The target is a PilZ domain-containing protein from Nitrospiraceae. Its site is a surface of β-strands, bordered by loops with acidic residues and by a helix near the C-terminus. The binder is an antibody Fv, made of a heavy-chain and a light-chain variable domain.

Target sequence: MAPDTPTSKPSARDRRAYFRVNTVLPISIQAETDTTEGEFIEKSVNISGGGMSVTVNVAYRPDDVLSITLILPDQVTFKTYAEVLWLDPLPYHAGTYRLHARFVRMNTQNQELLIRHILGFQRSRLENHYSA

Starting Fv: VH: QVQLQQSDAELVKPGASVKISCKASGYNIDKLSLHWVKQKPEQGLEWIGYIKPKKGKTKYNEKFKGKATLTADKSSSTAYMQLNSLTSEDSAVYFCKMMVSFYWGQGTTLTVSS VL: DIVMTQSQKFMSTSLGNRVSVTCKASQNVDLFMAWFQQKPGQSPKTLIYSIYTRYSGVPDRFTGSGSGTDFTLTINNVQSEDLAEYFCQQSDSDPTTFGGGTKLEIK

Folding the sequences together gives this model.
């Protein structure tokens, strides 16, 4: 279809997938094979349209696939999967790790929804930065 | 959208007990924590504790241990707070809220009067 | 317990003005800081969470700023419906605690 599709600059929406924000969100994290209902805990997360990092107390392994559910503002429940990239042990908190993961199996509609919420978070930060 | 509906105002005598309800609609409370907050005129807001209805896990502000008991009924999506051995110091508006940061019930006024 | 201090109990302003409500935490609370608005006879409503983020439906004339221990809620272009009491809250450590509140009057 696209013969020599030009290597055009990404659309405004594509660029927005790279923005990362820090926020506190209710999150449930489970191994993909875990069929039990997860518990939501409010956690400080770093999140973009492509991935996230968050503190966990389970030593997941690289390439593990996790089921992640977020509750976004306005009660939007967002379910997705993430592949573990790596974990950093936290030196002052035994048994805790900073999980770094990328989103996988995400359809376009879900990615757009997530990006829109992330841009809302970022807009508030940018307005504070420039208005201060 | 989540709505938290609390039971009606109560007028009770010292020494009695009261049970205040908080019914959630628009979300499954089984997955979330329900928090309770006390507001007295001119004394501000105090956190009482939370319950996580899935397993009934509770946590209390030390100030309210023995005063408050938190329970939940998952089938009715309703959380409860029982206050025991009431005194005039317990007269306040009590709020339930979902999670720490987000949704508040409308409040329940408790008046303890001899 | 983490003490949240709002040093101004009352503030007075005029329509259209800019007002800043301050809140100081007794220790670093990371991103776990929120602002609430409470009008007479009503329950609190969330304005801002995670220091900066406006809750859905909150006008963009409300902004949050600060870090660590020092936080500010700024109301630009004050409107008559902004007559309310404003509270900060930390949720970094249990027990979660609230500021004493700041009542905004419009003269």
């Amino acid at each position: 279809m696209a013969p020599d599709t030009p290597t055009s600059k990404p659309s405004a929406r594509d660029r927005r997938a790279y923005f990362r924000v820090n926020t506190v969100l209710p999150i449930s994290i489970q191994a993909e094979t875990d069929t039990t209902e997860g518990e939501f805990i409010e956690k400080s997360v770093n999140i973009s349209g492509g991935g996230m990092s968050v503190t966990v107390n389970v030593a997941y392994r690289p390439d593990d696939v996790l089921s992640i559910t977020l509750i976004l503002p306005d009660q939007v429940t967002f379910k997705t999967y993430a592949e573990v990239l790596w974990l950093d042990p936290l030196p002052y908190h035994a048994g805790t790790y900073r999980l770094h993961a990328r989103f996988v199996r995400m359809n376009t509609q879900n990615q757009e929804l997530l990006i829109r919420h992330i841009l809302g978070f970022q807009r508030s930060r940018l307005e504070n930065h420039y208005s201060a | 959208q989540v709505q938290l509906q609390q039971s009606d105002a109560e007028l009770v005598k010292p020494g009695a007990s009261v049970k205040i309800s908080c019914k959630a609609s628009g979300y499954n409370i089984d997955k979330l924590s329900l928090h309770w907050v006390k507001q007295k005129p001119e004394q501000g807001l105090e956190w009482i504790g939370y319950i996580k209805p899935k397993k009934g896990k509770t946590k209390y502000n030390e100030k309210f241990k023995g005063k408050a008991t938190l329970t939940a009924d998952k089938s009715s999506s309703t959380a409860y707070m029982q206050l025991n051995s009431l005194t005039s110091e317990d007269s306040a508006v009590y709020f339930c809220k979902m999670m720490v940061s987000f949704y508040w019930g409308q409040g329940t006024t408790l008046t303890v009067s001899s | 317990d983490i003490v949240m201090t709002q040093s101004q109990k009352f503030m007075s302003t005029s329509l259209g003005n800019r007002v800043s409500v301050t809140c100081k935490a007794s220790q670093n609370v990371d991103l776990f800081m929120a602002w609430f608005q409470q009008k007479p006879g009503q329950s609190p409503k969330t304005l801002i969470y995670s220091i900066y983020t406006r809750y859905s439906g909150v006008p963009d004339r409300f902004t949050g700023s600060g870090s660590g221990t020092d936080f500010t809620l700024t109301i630009n272009n004050v409107q008559s419906e902004d007559l309310a009491e404003y509270f900060c809250q930390q949720s970094d450590s249990d027990p979660t605690t609230f500021g004493g509140g700041t009542k905004l009057e419009i003269k």

All structures and binding outcomes here are computed predictions, and none comes from an assay. Residues are numbered sequentially along each chain, not by an antibody scheme.

At the start, the heavy chain meets target E37, E39 and F40, along with P26, Q75 and T77. The light chain covers the target strand from N22 to V24 and reaches the helix at F121 and R125. Each mutant is compared with its parent, the best design so far.

## Mutant 1: light-chain S50R

The predicted effect of light-chain S50R is unfavorable for binding. In the parent, this CDR-L2 serine lies against target T23 and hydrogen-bonds to both T23 and the backbone of V24. The mutant cannot be placed reliably on the target. Arginine is probably too long to reproduce these close-range bonds.

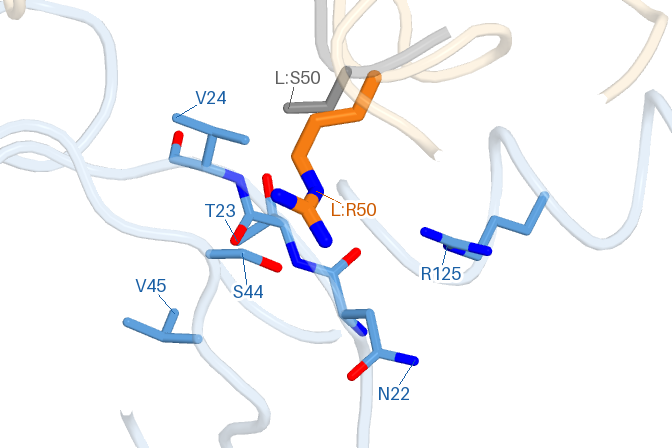
Light-chain S50R is overlaid on the parent's pose near target T23 and V24, with the old side chain gray, the new one orange and target residues blue. Dashes in these pictures mark polar contacts in a single prediction; the text goes by what most predictions agree on, which may be fewer bonds.

## Mutant 2: light-chain F32M

Light-chain F32M is predicted to render the Fv less potent at binding the target. The CDR-L1 phenylalanine rests against target V24 and S44, while methionine's contacts are uncertain. Both side chains are hydrophobic, so that property alone seems insufficient here.

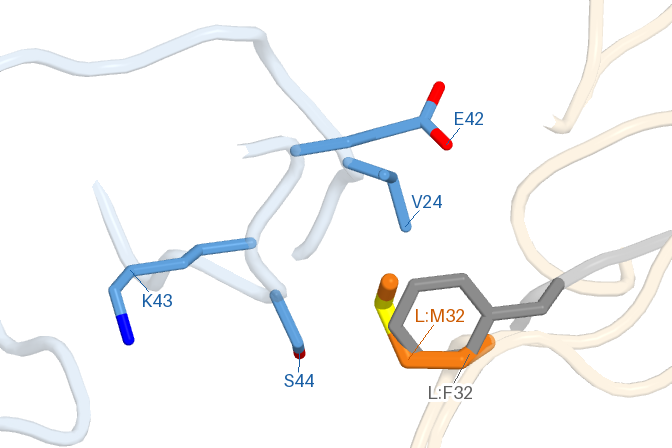
Light-chain F32M is shown with target V24, E42, K43 and S44.

## Mutant 3: light-chain L31D

Carrying light-chain L31D, the Fv is expected to be a weaker binder than the parent. This CDR-L1 leucine packs against target N22 and T23, and no dependable binding geometry emerges for its replacement. Aspartate is shorter and costly to strip of water, which may make it a poor cover for the strand.

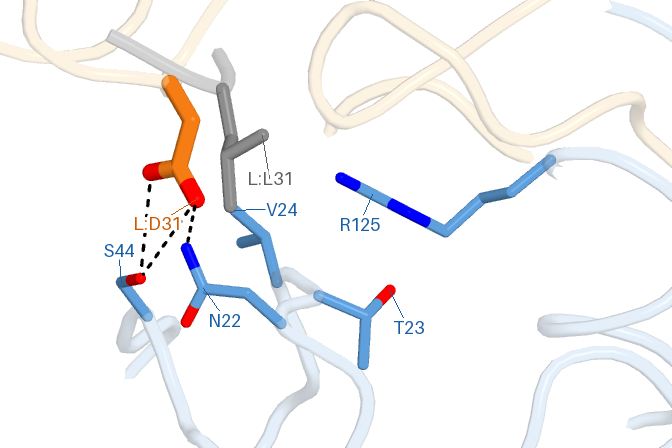
Light-chain L31D is shown beside target N22 and T23.

## Mutant 4: light-chain Y52S

When light-chain Y52S is introduced into the parent, predicted binding declines. The CDR-L2 tyrosine lies against target R125 and N128, at the end of the helix. The mutant's placement is unresolved, but a plausible cost is giving up the ring's packing with nothing to make up for it.

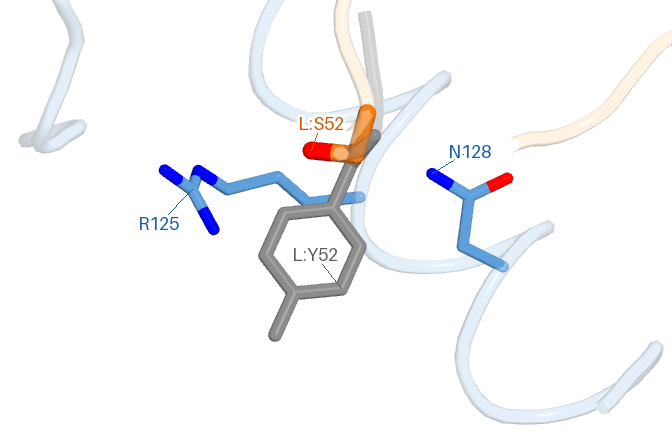
Light-chain Y52S is shown with target R125 and N128.

## Mutant 5: light-chain Y52D

Once light-chain Y52D is introduced, the modelled interaction weakens. Aspartate could in principle pair with target R125, but there is no trustworthy pose to support such a salt bridge. A negative charge apparently does not repay the loss of tyrosine's packing on target R125 and N128.

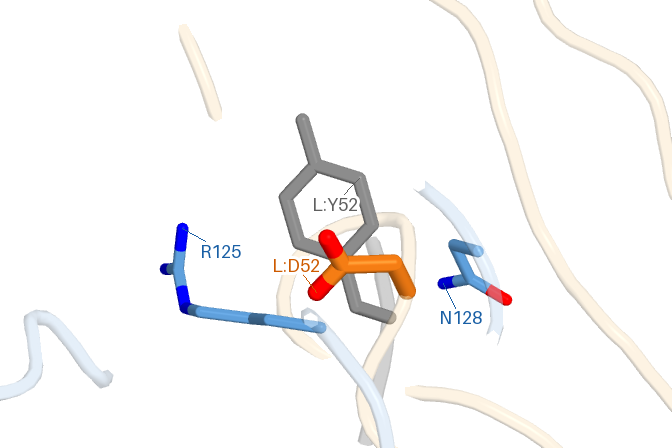
Light-chain Y52D is laid onto the parent's pose beside target R125 and N128.

## Mutant 6: heavy-chain S101G and light-chain L31V/Y49S

The computed effect of heavy-chain S101G with light-chain L31V/Y49S is unfavorable for binding. In the parent, heavy-chain S101 in CDR-H3 grazes target E42, light-chain L31 covers target N22 and T23, and light-chain Y49 in the framework meets target P73.

How the mutant sits is uncertain. All three side chains shrink, so lost packing is a reasonable guess, but no single mutation can be blamed. The starting Fv remains the parent.

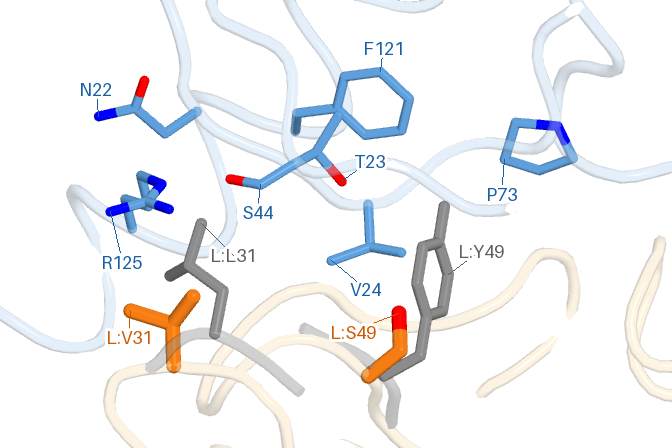
Light-chain L31V/Y49S is superimposed on the parent's pose near target N22, T23, P73 and F121.

## Mutant 7: heavy-chain K31R

Heavy-chain K31R renders the Fv more potent at binding in the prediction. The CDR-H1 lysine packs against target E37 and F40. Arginine keeps that packing and adds hydrogen bonds to target S28 and the backbone of G38, while its own backbone bonds to that of target F40. Heavy-chain K54 also comes to rest against target E39.

The charge is unchanged, so the gain probably reflects the reach and multiple hydrogen-bond donors of the guanidinium group. This mutant becomes the parent.

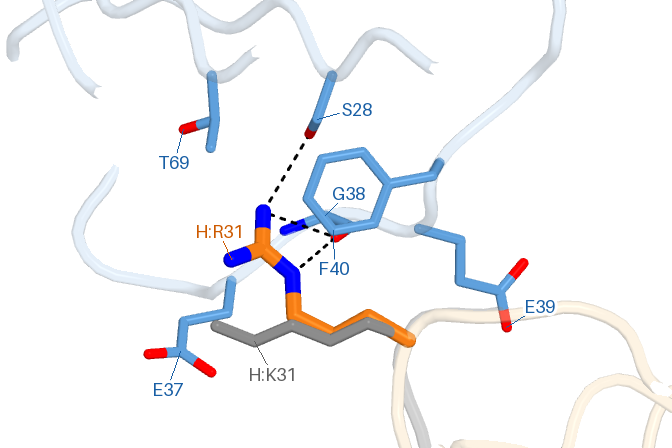
Heavy-chain K31R is shown among target S28, E37, G38 and F40.

## Mutant 8: light-chain F32K

Carrying light-chain F32K, the Fv is predicted to bind about as well as the parent. Phenylalanine here packs against target V24, K43 and S44, whereas lysine only brushes V24 and S44. Light-chain D30 gains a hydrogen bond to target S44, and heavy-chain M99 loses its packing on target P26. The new bond may offset the lost packing. The parent keeps its phenylalanine.

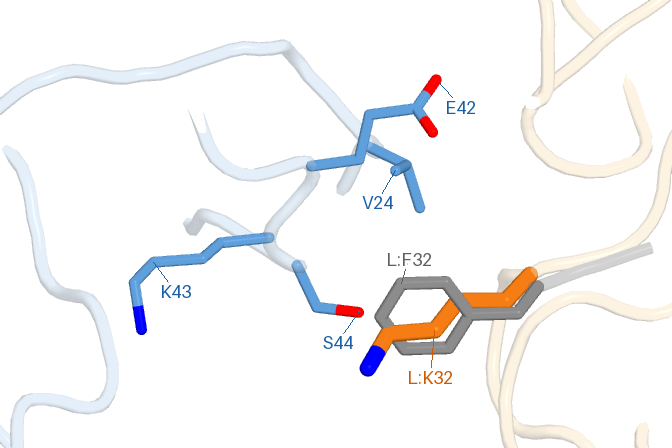
Light-chain F32K is shown with target V24, E42, K43 and S44.

## Mutant 9: light-chain S50Q

When light-chain S50Q is introduced, predicted binding declines sharply. With glutamine in place of the serine that bonds to target T23 and V24, the complex has no well-defined arrangement. Glutamine is neutral and able to hydrogen-bond, so taken with arginine it suggests that size is the difficulty.

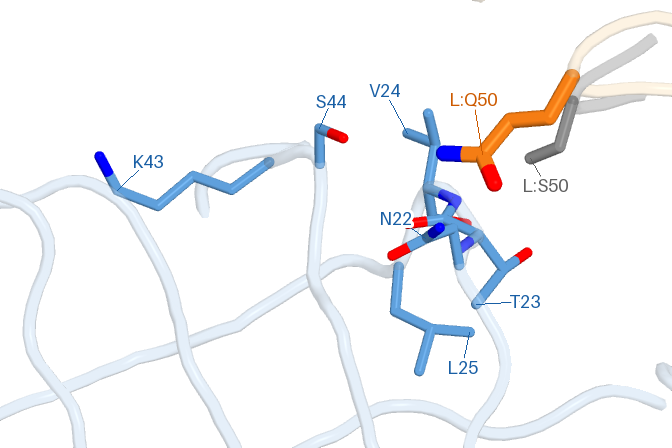
Light-chain S50Q is overlaid on the parent's pose near target T23, V24 and L25.

## Mutant 10: light-chain F32N

Once light-chain F32N is introduced, the computed interaction weakens greatly. Asparagine's contacts cannot be assigned, but it is probably too short and polar to replace the ring against target V24, K43 and S44. Together with methionine and lysine, this suggests that removing the ring is costly unless another contact compensates.

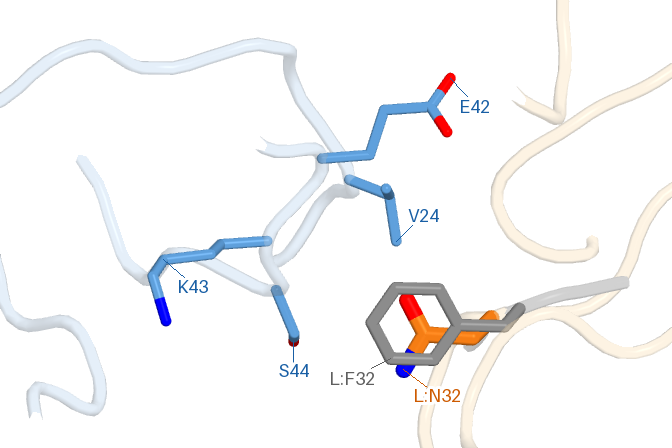
Light-chain F32N is shown beside target V24, E42, K43 and S44.

## Mutant 11: light-chain T53I

The predicted effect of light-chain T53I is favorable for binding. At this CDR-L2 position, both threonine and isoleucine pack against target F121. Isoleucine is larger and has no hydroxyl, so it probably makes a better nonpolar partner for the aromatic ring. The gain comes even though heavy-chain M99 loses its packing on target P26. The mutation is carried forward.

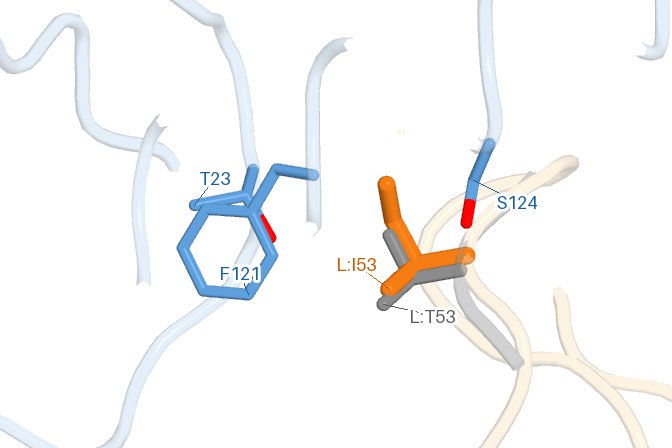
Light-chain T53I is shown with target T23, F121 and S124.

## Mutant 12: light-chain T96H

Light-chain T96H is predicted to make the Fv a more potent binder. Neither residue at this CDR-L3 position touches the target consistently. Elsewhere, heavy-chain M99 regains target P26 and light-chain I53 picks up target T23, while light-chain R18 loses a hydrogen bond to the backbone of target S131. The effect may be indirect, and the contacts do not establish its cause. The histidine joins the parent.

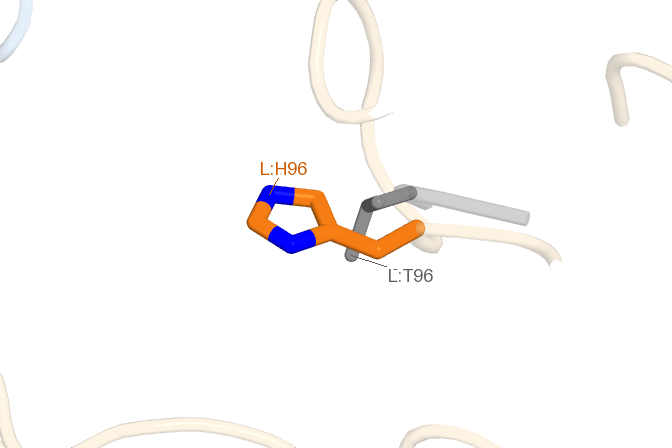
Light-chain T96H is shown, with no target residue near enough to draw.

## Mutant 13: heavy-chain K52Y/K55S and light-chain Y52S

Carrying heavy-chain K52Y/K55S and light-chain Y52S, the Fv is expected to be a stronger binder than the parent. In CDR-H2, heavy-chain Y52 retains lysine's packing on target E39 and adds a hydrogen bond to the backbone of target F40. Heavy-chain S55 hydrogen-bonds to target E39, which the lysine it replaces only skimmed. Heavy-chain K54, however, loses its bond to the backbone of target E37 and its packing on E39.

Light-chain Y52 in this parent bonds to the backbone of target N22 and packs against R125, whereas serine makes only glancing contact with target S124 and R125. Light-chain I53 trades target T23 for R125.

Since light-chain Y52S alone is unfavorable in the starting Fv, the heavy-chain pair may supply the gain, but the background differs and neither is tested separately. All three mutations are kept.

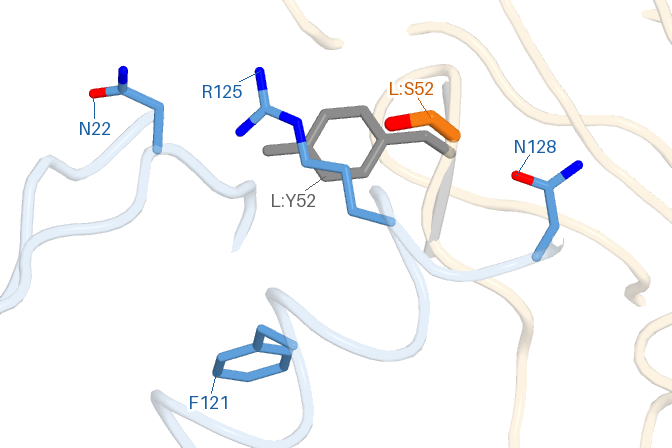
Light-chain Y52S is shown with target N22, F121, R125 and N128.

## Mutant 14: heavy-chain L32V

When heavy-chain L32V is introduced into the parent, modelled binding declines. Both leucine and valine at this CDR-H1 position contact target F40, though the shorter, β-branched valine may fit less well. Heavy-chain M99 again loses target P26, but that also happens in mutants 8 and 11 without a net penalty, so it is an incomplete explanation. Leucine stays.

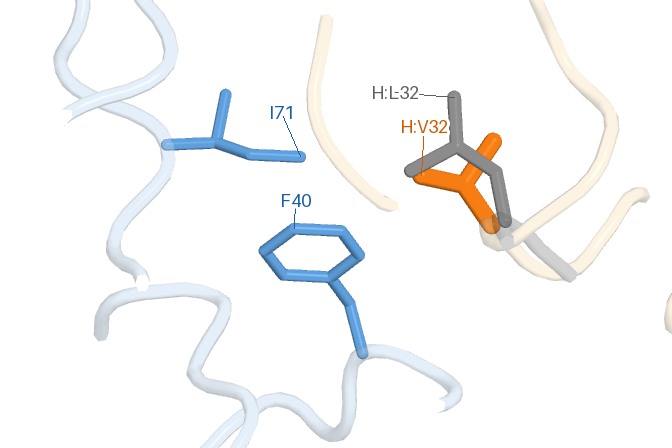
Heavy-chain L32V is shown beside target F40 and I71.

## Mutant 15: light-chain Y49L

Once light-chain Y49L is introduced, the predicted interaction weakens severely. In the parent, this framework tyrosine lightly touches target T23, V24, P73 and F121, while leucine holds no lasting contact. Such faint contacts hardly explain so large a loss. The ring may fill space between these parts of the target or support neighbouring CDR-L2. Tyrosine is retained.

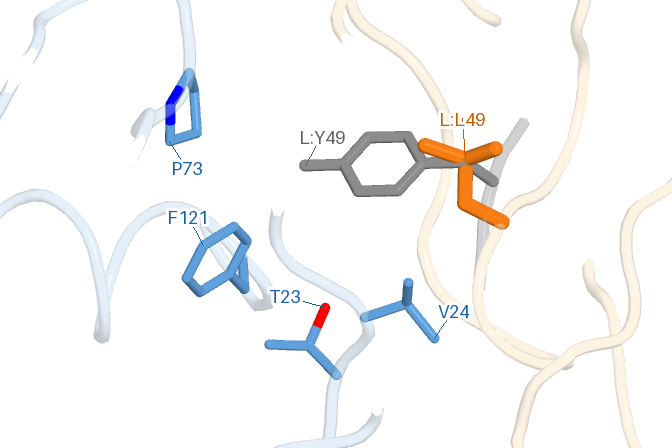
Light-chain Y49L is shown among target T23, V24, P73 and F121.

## The final design and what the target wants

The best design is mutant 13, which is predicted to bind far better than the starting Fv and has a confidently modelled interface. It carries heavy-chain K31R/K52Y/K55S and light-chain Y52S/T53I/T96H.

Final Fv: VH: QVQLQQSDAELVKPGASVKISCKASGYNIDRLSLHWVKQKPEQGLEWIGYIYPKSGKTKYNEKFKGKATLTADKSSSTAYMQLNSLTSEDSAVYFCKMMVSFYWGQGTTLTVSS VL: DIVMTQSQKFMSTSLGNRVSVTCKASQNVDLFMAWFQQKPGQSPKTLIYSISIRYSGVPDRFTGSGSGTDFTLTINNVQSEDLAEYFCQQSDSDPHTFGGGTKLEIK

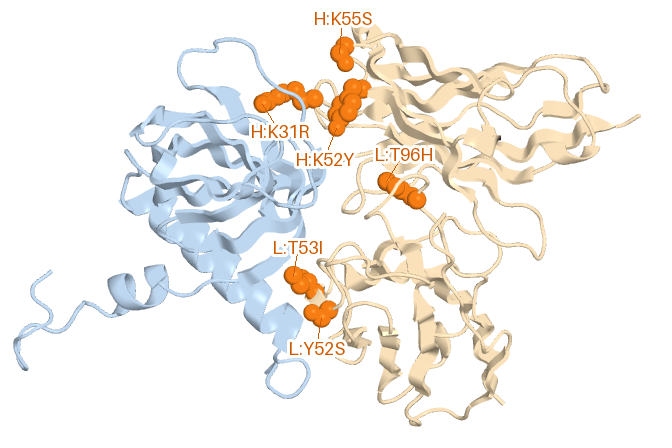
The final complex is shown with the target pale blue, the Fv pale orange and side chains that differ from the start as orange spheres.

Along the target loop from E37 to F40, the predictions favor hydrogen bonding combined with packing. That means arginine over lysine at heavy-chain 31 and leucine over valine at heavy-chain 32. Heavy-chain Y52 and S55 also suit this loop, though their support comes only from a combined mutant.

At the target's strands and helix, the predictions favor a small hydrogen-bonding serine at light-chain 50, surrounded by larger packing residues: light-chain L31 on target N22 and T23, light-chain F32 on target V24 and S44, and light-chain I53 on target F121. They also favor tyrosine at light-chain 49 and histidine at light-chain 96, despite little or no direct contact.

The changes predicted to be worth avoiding are long side chains at light-chain 50, aspartate at light-chain 31 or 52, methionine or asparagine at light-chain 32, and leucine at light-chain 49. Where an aromatic ring is removed without a predicted loss, new contacts appear elsewhere in the interface.